# Tuning a helical minibinder against D-alanyl-D-alanine dipeptidase

The target is a bacterial D-alanyl-D-alanine dipeptidase, an enzyme that cleaves a dipeptide used in cell wall construction. The site is a broad surface made mostly of loops, with some helical segments, where charged side chains lie among prolines, leucines and aromatic rings.

Target sequence: MHAVWAAALLATAAARTYGPEKLPEVADAADPLVDALSVVPKLIVDLRYATSNNFAGRPLYPKDTDCLLRRSVAERLARAARTLAKEHLRLVAWDCLRSPEAQLALWKAHPQPGAVAEPGRGSLHERGVAVDVGLADEKGEPVELPTPFDTFGAAAAADAPLPEGPAKRHRDLLVAAMRSAGFRPNPKEWWHYSRLYGWRWPVATSQTPRASSATK

The binder has 94 residues arranged in four helices.

Starting sequence: MDELKRMVKFRKIFEELYEQKNPEFNKEYRKIKKKYHKKIDELYEKIKDEDEFEKEFNKLEDEENKELMKLKDKRLSEKEIDEIAEKALKKVLK

Structure prediction before any mutation:
Amino acid sequence: MHAVWAAALLATAAARTYGPEKLPEVADAADPLVDALSVVPKLIVDLRYATSNNFAGRPLYPKDTDCLLRRSVAERLARAARTLAKEHLRLVAWDCLRSPEAQLALWKAHPQPGAVAEPGRGSLHERGVAVDVGLADEKGEPVELPTPFDTFGAAAAADAPLPEGPAKRHRDLLVAAMRSAGFRPNPKEWWHYSRLYGWRWPVATSQTPRASSATK
Amino acid sequence: MDELKRMVKFRKIFEELYEQKNPEFNKEYRKIKKKYHKKIDELYEKIKDEDEFEKEFNKLEDEENKELMKLKDKRLSEKEIDEIAEKALKKVLK
């Protein structure tokens, strides 16, 4: 068990693009992409790059883009959703699997340093192991949050100092629920969560073949 | 399936073009990645507590990023990277 984890971790991080040639990868088909709604039915899907509601003011994804995530990630998101439901909150998915076109566009808009991964490096979103989330109330209406999505800078940090109030309460609830579900929070972006060993997953090449999941 | 195939094809083409133009950077980059992957493996074997492991993992990631930033002068320019990425996208769309 211990050795399997370590080998899979090293292989994913190093495979093909930038790392050691011999490290094993998590098998793509062993953790296929699924539609997050099929696993988290009360998830609100508001993919900001599939609409004009983003920094570019125009769609970067096709309008019919689904929120695709690795199955293991969607299952963790379901656990976080159950925790947040006890607080009368629903998860909103702002980004999921990211296309190469979107990755390039984001990088051009925020080229350095460290804001967005270079195209072709295989970001965690391109691997299907990262999700950007916010919160809504039970009716699906906006709640107070620290910053708008895609805000860069110190105010976006997962632990940024905030005055007592709804925004701090919602951020802290979100972070706690996501951590408890098995996600690693991005220290610089309160909305971004991933598998702790996310780079051991390859850039995604397979999706669940079930016909019923294709109804979307 | 087309989207997933495009993602994989794009990455392969981009990597090939980058390696052709900047093999020295990629050599140093791979050396740093191998170093930190080994450190992460050792960390995983030493620390059983998930919170403690994550804290130490974050420290290693920060150290790795600092080392990768020392390679910034060996990178292709942002313009060159953009040109390679656009070329890769065109090849994928064909």

All structures and binding outcomes here come from computation, and none has been measured. Each variant is built on the running best and compared with it, beginning with the starting design.

## Helix 4, helix 2 and the patch around target W107

Classify the I81K variant as affinity-enhancing, affinity-reducing, or neutral toward the target.

Prediction: Strongly affinity-reducing. I81, on binder helix 4, rests against target W107, and with lysine there the binder has no reliably modelled position on the target. A branched hydrocarbon suits an indole ring, whereas lysine probably brings a charge that is costly to shield from water.

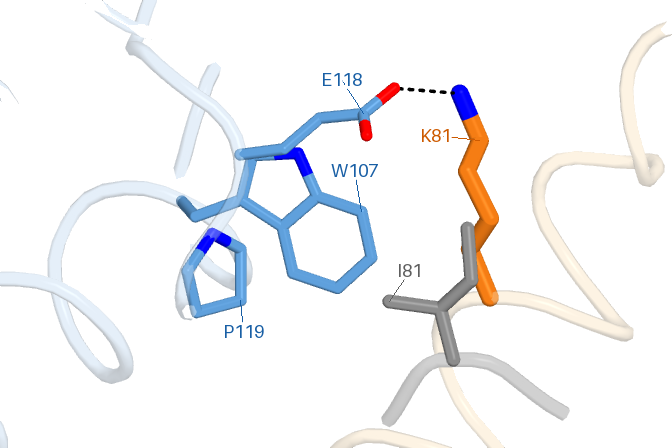
I81K near target W107, E118 and P119, with the old side chain in gray, the new one in orange and target residues in blue. In every panel, a dashed line is a polar contact in that particular model; the text counts only contacts that most of the models share.

Would you expect K34M to loosen this binder's hold on the target?

Prediction: No, the hold is about the same. Neither lysine nor methionine at this helix 2 position keeps a lasting contact with the target, which may be why the charge matters so little. The replacement is not carried forward.

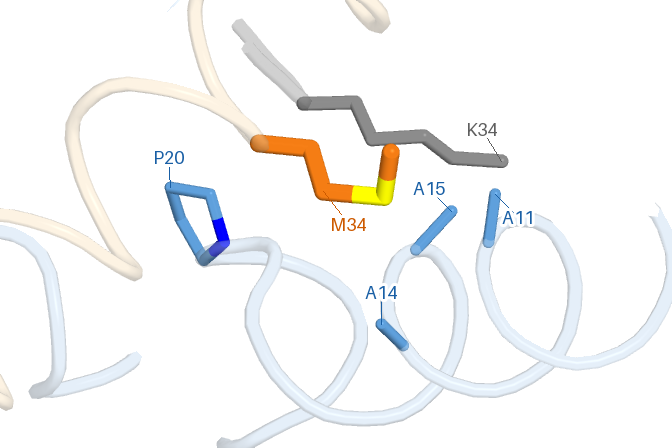
K34M with target A11, A14, A15 and P20.

Would K34R/D41T/E78F leave the binder binding any differently from the running best?

Prediction: Yes, far more weakly, with no dependable bound arrangement. K34 and D41 on helix 2 have no steady partners beforehand, while E78 on helix 4 lies against target W107 and P111. A bulky ring at position 78 is therefore the natural suspect, although the three replacements cannot be separated.

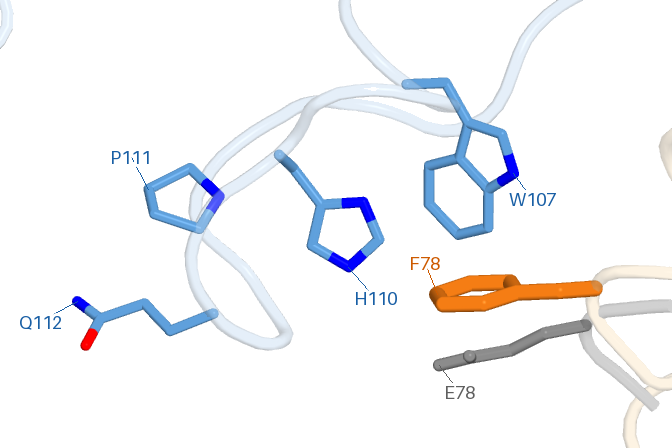
E78F beside target W107, H110, P111 and Q112.

## Helix 1 and the loop before helix 4

Does F10Y/E15N/R75P weaken or strengthen the association with the target?

Prediction: It weakens it greatly, and no convincing complex emerges. In the running best, F10 on helix 1 covers target P100, P119 and G120, E15 only grazes target R16 and T17, and the loop residue R75 forms a salt bridge with target E118. A hydroxyl added to a largely nonpolar contact could be costly, as could a proline that removes the bridge and constrains the loop.

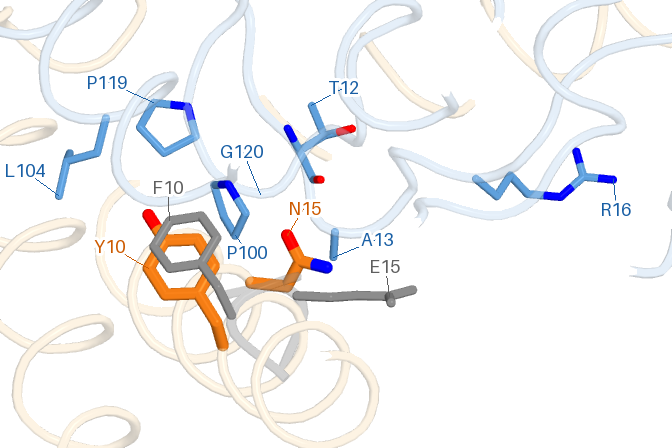
F10Y and E15N with target residues including R16, P100, P119 and G120.

Does R75Y undermine what the running best already does well?

Prediction: Yes, severely. Tyrosine cannot reproduce the salt bridge to target E118, and the binder's placement becomes uncertain. This single replacement suggests that arginine's charge or flexible reach matters, and that its loss could also explain the preceding variant.

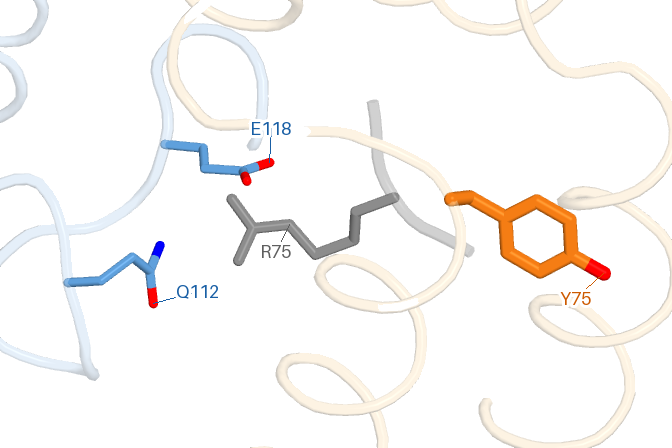
R75Y, overlaid on the earlier design's pose, near target Q112 and E118.

Is L4H affinity-enhancing, affinity-reducing, or neutral?

Prediction: Affinity-reducing, by a wide margin. L4, near the start of helix 1, nestles against target L33, A204, T205 and S206. Histidine leaves no well-defined complex, plausibly because a flat polar ring fits this spot less well than an aliphatic side chain.

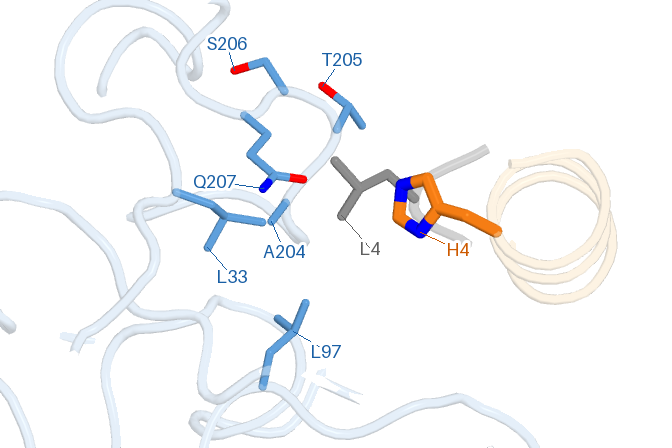
L4H, overlaid on the earlier design's pose, with target L33, L97 and A204 to Q207.

## Helix 3 and the contacts of helices 1 and 2

Would you expect E54L to loosen the binder's hold?

Prediction: No, it tightens it greatly. Position 54 on helix 3 exchanges a salt bridge with target R179 for packing against target Y18, and the binder shifts. The backbones of binder Y44 and I47 gain hydrogen bonds to target R16, although binder K48 now approaches that like charge. Binder M7 leaves target E126, binder A85 leaves target P119, and binder E86 loses its bridge to target K108.

An exposed salt bridge competes with water and often contributes little, so nonpolar packing and the new seating may outweigh these losses. E54L becomes the running best.

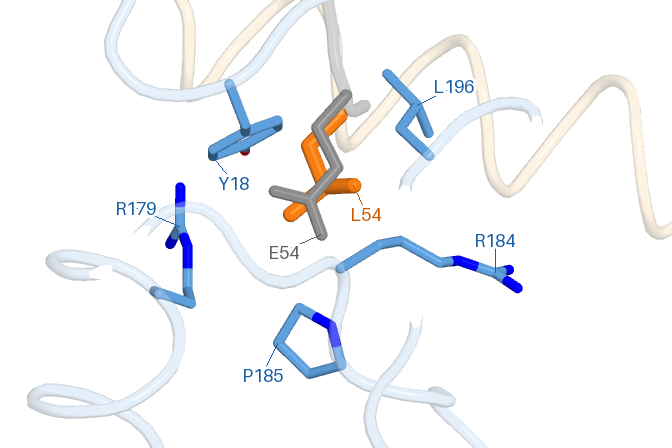
E54L among target Y18, R179, R184, P185 and L196.

Would L4V/K48W/E61W bind any differently from the running best?

Prediction: Yes, much more weakly, without a trustworthy placement. Valine shortens the side chain that meets target L33 and T205 to Q207, while E61W removes a helix 3 salt bridge to target R184. K48W, in a loop, eliminates a possible repulsion from target R16, but any benefit is hidden in the combination.

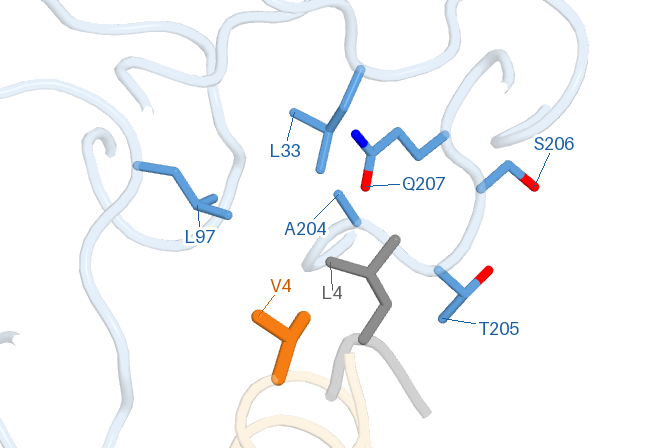
L4V, overlaid on the earlier design's pose, with target L33, L97 and A204 to Q207.

Does M7K weaken or strengthen the association?

Prediction: It weakens it. Lysine on helix 1 touches target S99 and P100 just as methionine does, so the local contacts do not explain the result. Elsewhere, binder Y44 and I47 lose their hydrogen bonds to target R16, and binder E50 loses its bond to the backbone of target T17.

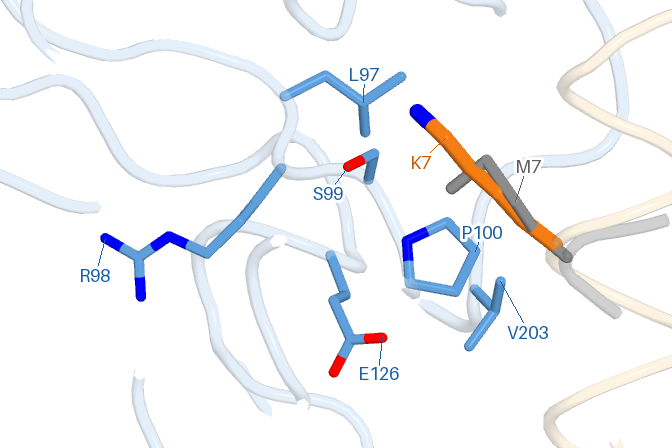
M7K with target L97 to P100, E126 and V203.

Does N58A undermine the running best's grip on the target?

Prediction: Yes, greatly. N58 on helix 3 hydrogen-bonds to target R184 and leans on target P187. Alanine has no side-chain oxygen to accept that bond and offers less surface, which may be why the binder finds no settled position.

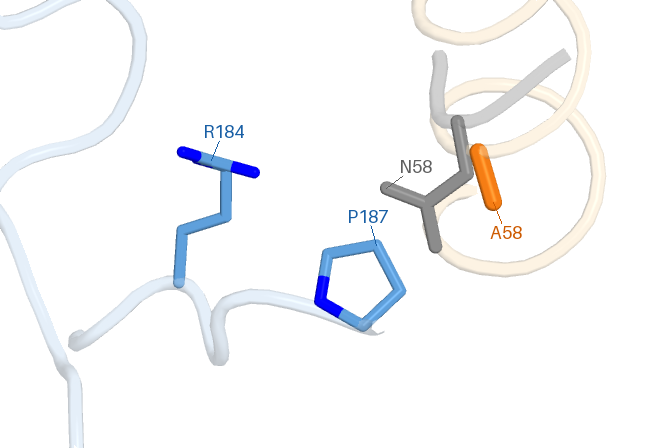
N58A beside target R184 and P187.

Classify N58E as affinity-enhancing, affinity-reducing, or neutral.

Prediction: Sharply affinity-reducing. Glutamate could in principle pair with target R184, yet no reliable complex results. Its extra length may spoil the geometry, or its charge may sit poorly beside binder E61, which already engages that arginine.

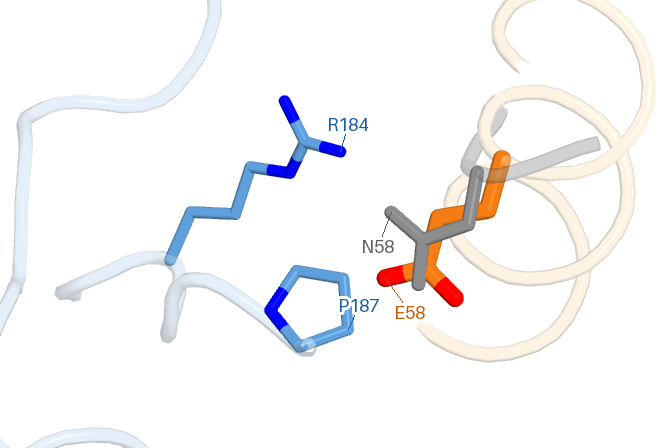
N58E beside target R184 and P187.

Would you expect Y44K to loosen the hold on the target?

Prediction: Yes, it loosens. Y44 on helix 2 lies against target R16, G19 and P20, with its backbone bonded to that arginine. Lysine instead meets target L23 and Y197, and binder F53 also gains contact with Y197. Binder K48 moves clear of target R16, but the hydrogen bonds from binder I47 and E50 to target R16 and T17 disappear. The new packing apparently fails to repay those losses.

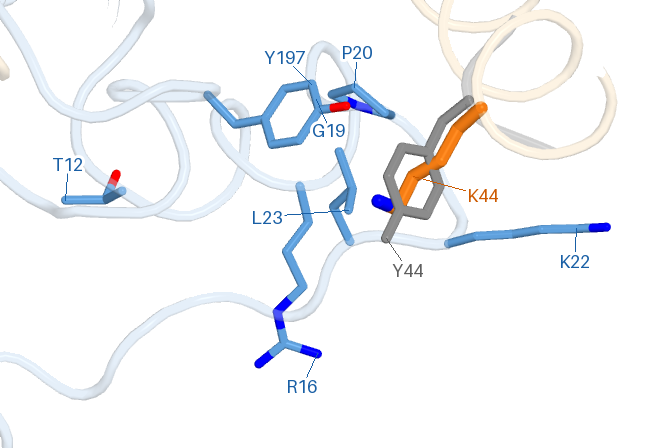
Y44K with target residues including R16, G19, P20, L23 and Y197.

Would N58V change how strongly the binder binds?

Prediction: Yes, it binds far more weakly, and its placement is unresolved. Valine is close to asparagine in size, but it cannot hydrogen-bond to target R184 through its side chain. Together, the alanine, glutamate and valine results suggest that this position needs a short, neutral, polar group.

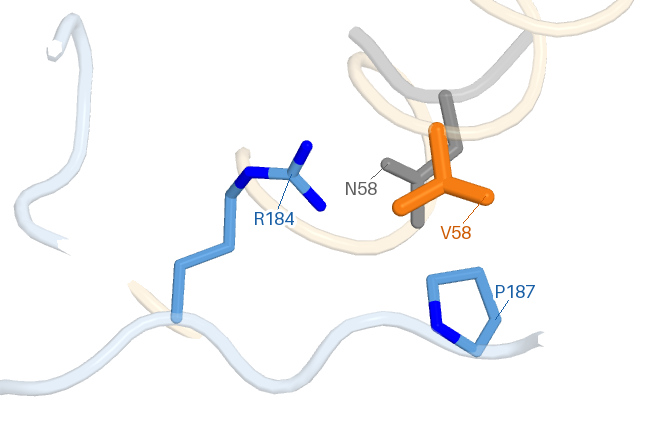
N58V beside target R184 and P187.

Does M7L weaken or strengthen the binder's association with the target?

Prediction: It weakens it greatly. Leucine keeps target P100 but exchanges S99 for E126 and V203 as the binder shifts. Binder Y29 leaves target R121, and binder I47 and E50 again lose their hydrogen bonds. Since lysine also fares worse, the position may favor a chain that is both unbranched and nonpolar.

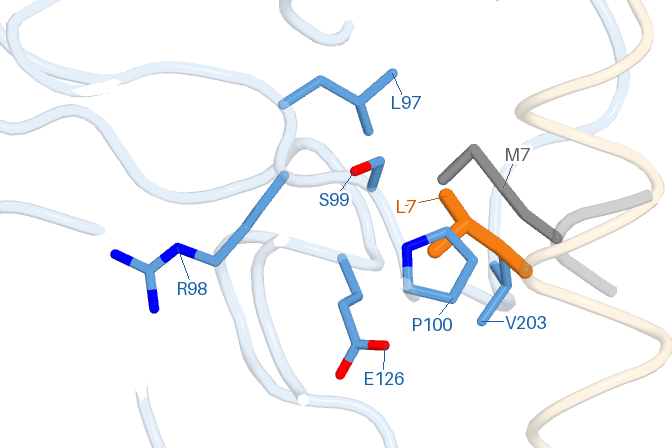
M7L with target L97 to P100, E126 and V203.

## Helices 1 and 2 along the loop around target R121

Does R30N undermine what the running best does well?

Prediction: No, it builds on it. R30 on helix 2 has no persistent target contact, and asparagine only brushes target R121, so direct contacts explain little. Removing a positive charge near that arginine may ease repulsion. The running best is now R30N/E54L.

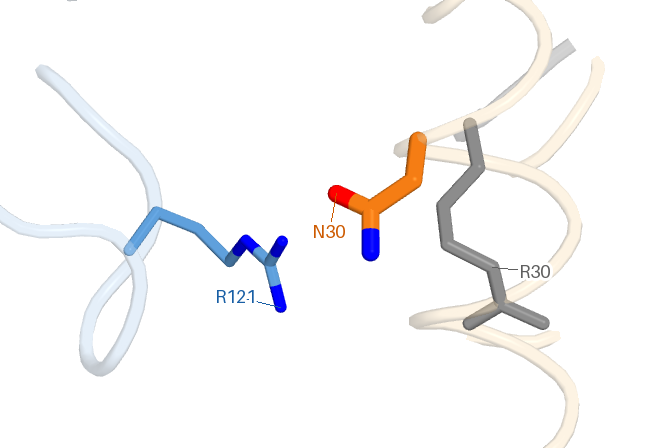
R30N near target R121.

Classify F25Y/Y44K/E78I as affinity-enhancing, affinity-reducing, or neutral.

Prediction: Affinity-enhancing. On helix 2, F25 scarcely reaches target R121, whereas Y25 rests on target E118 and hydrogen-bonds to it, as suits an added hydroxyl. Position 44 moves from target R16, G19 and P20 to Y197. On helix 4, I78 contacts target K108, as E78 does in the running best.

Elsewhere, binder H37, F57 and L68 gain packing against target P20, Y197 and P113, respectively. Binder H37 and I47 lose hydrogen bonds to target W199 and R16, and binder D41 loses a salt bridge to target R200. The Y25 bond is an appealing explanation, but no replacement is isolated here, and Y44K alone is unfavorable in the earlier background. All three are carried forward.

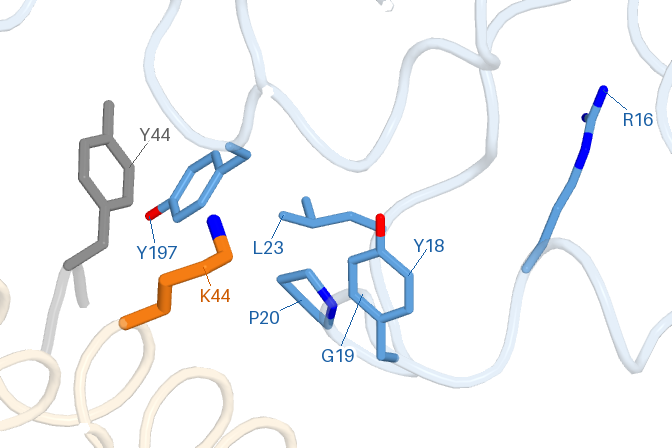
Y44K among target R16, Y18, G19, P20, L23 and Y197.

Would you expect L4W/R11Q/N26Y to loosen this binder's hold?

Prediction: Yes, it loosens greatly. Tryptophan at position 4 meets target L97 in place of L33 and S206. R11Q, also on helix 1, keeps target V203 and removes a like charge near target R127, but gives up a hydrogen bond to the backbone of target G120. N26Y on helix 2 forfeits a hydrogen bond to target R121.

The binder shifts, separating its R6, F10 and E15 from target E101, P100 and G120, respectively. Any of the three replacements could contribute, and none is kept.

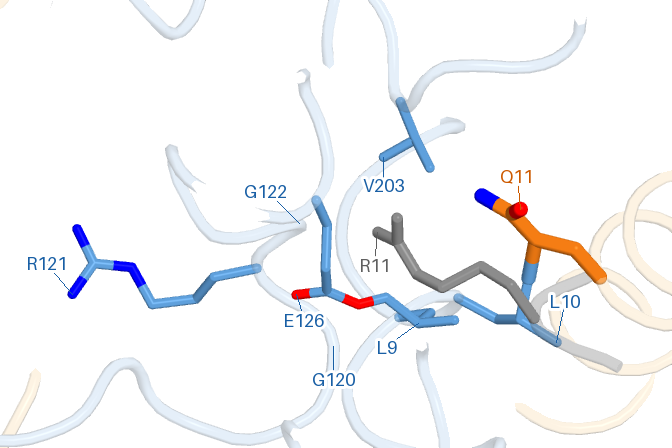
R11Q with target residues including G120, R121, E126 and V203.

## The interface as a whole

The best design overall is F25Y/R30N/Y44K/E54L/E78I. It has a confidently modelled interface and is predicted to bind far better than the starting design.

Final sequence: MDELKRMVKFRKIFEELYEQKNPEYNKEYNKIKKKYHKKIDELKEKIKDEDEFLKEFNKLEDEENKELMKLKDKRLSIKEIDEIAEKALKKVLK

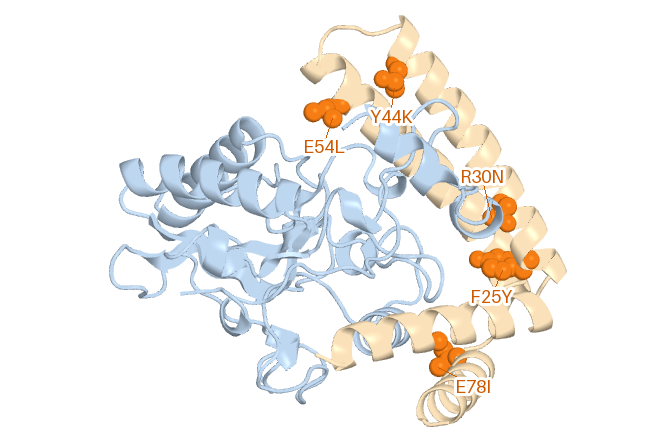
The final complex, with the target in pale blue, the binder in pale orange and side chains that differ from the start as orange spheres.

The predictions favor nonpolar side chains at several separate anchors: binder L4 against target L33, M7 against target S99 and P100, and I81, which meets target W107 in the starting design. Leucine is also preferred to glutamate at position 54, perhaps for the way it seats the binder, since its final neighbor is target R179 rather than Y18.

Among polar positions, the predictions favor asparagine at 58 for target R184, and neutral asparagine over arginine at 30. They also favor arginine at 75, which ends up against target W107 and P113, bonded to the backbone of target P111. Support is less direct for binder F10 on target P100, R11 on target G120, Y25 on target E118, N26 on target R121 and E61 on target R184, because these positions change only in combinations. K44 and I78 are supported only as a set with Y25.

The replacements to avoid, by these predictions, put charged or polar groups on the nonpolar anchors, branching at position 7, a ring at 75, or a nonpolar or longer acidic side chain at 58.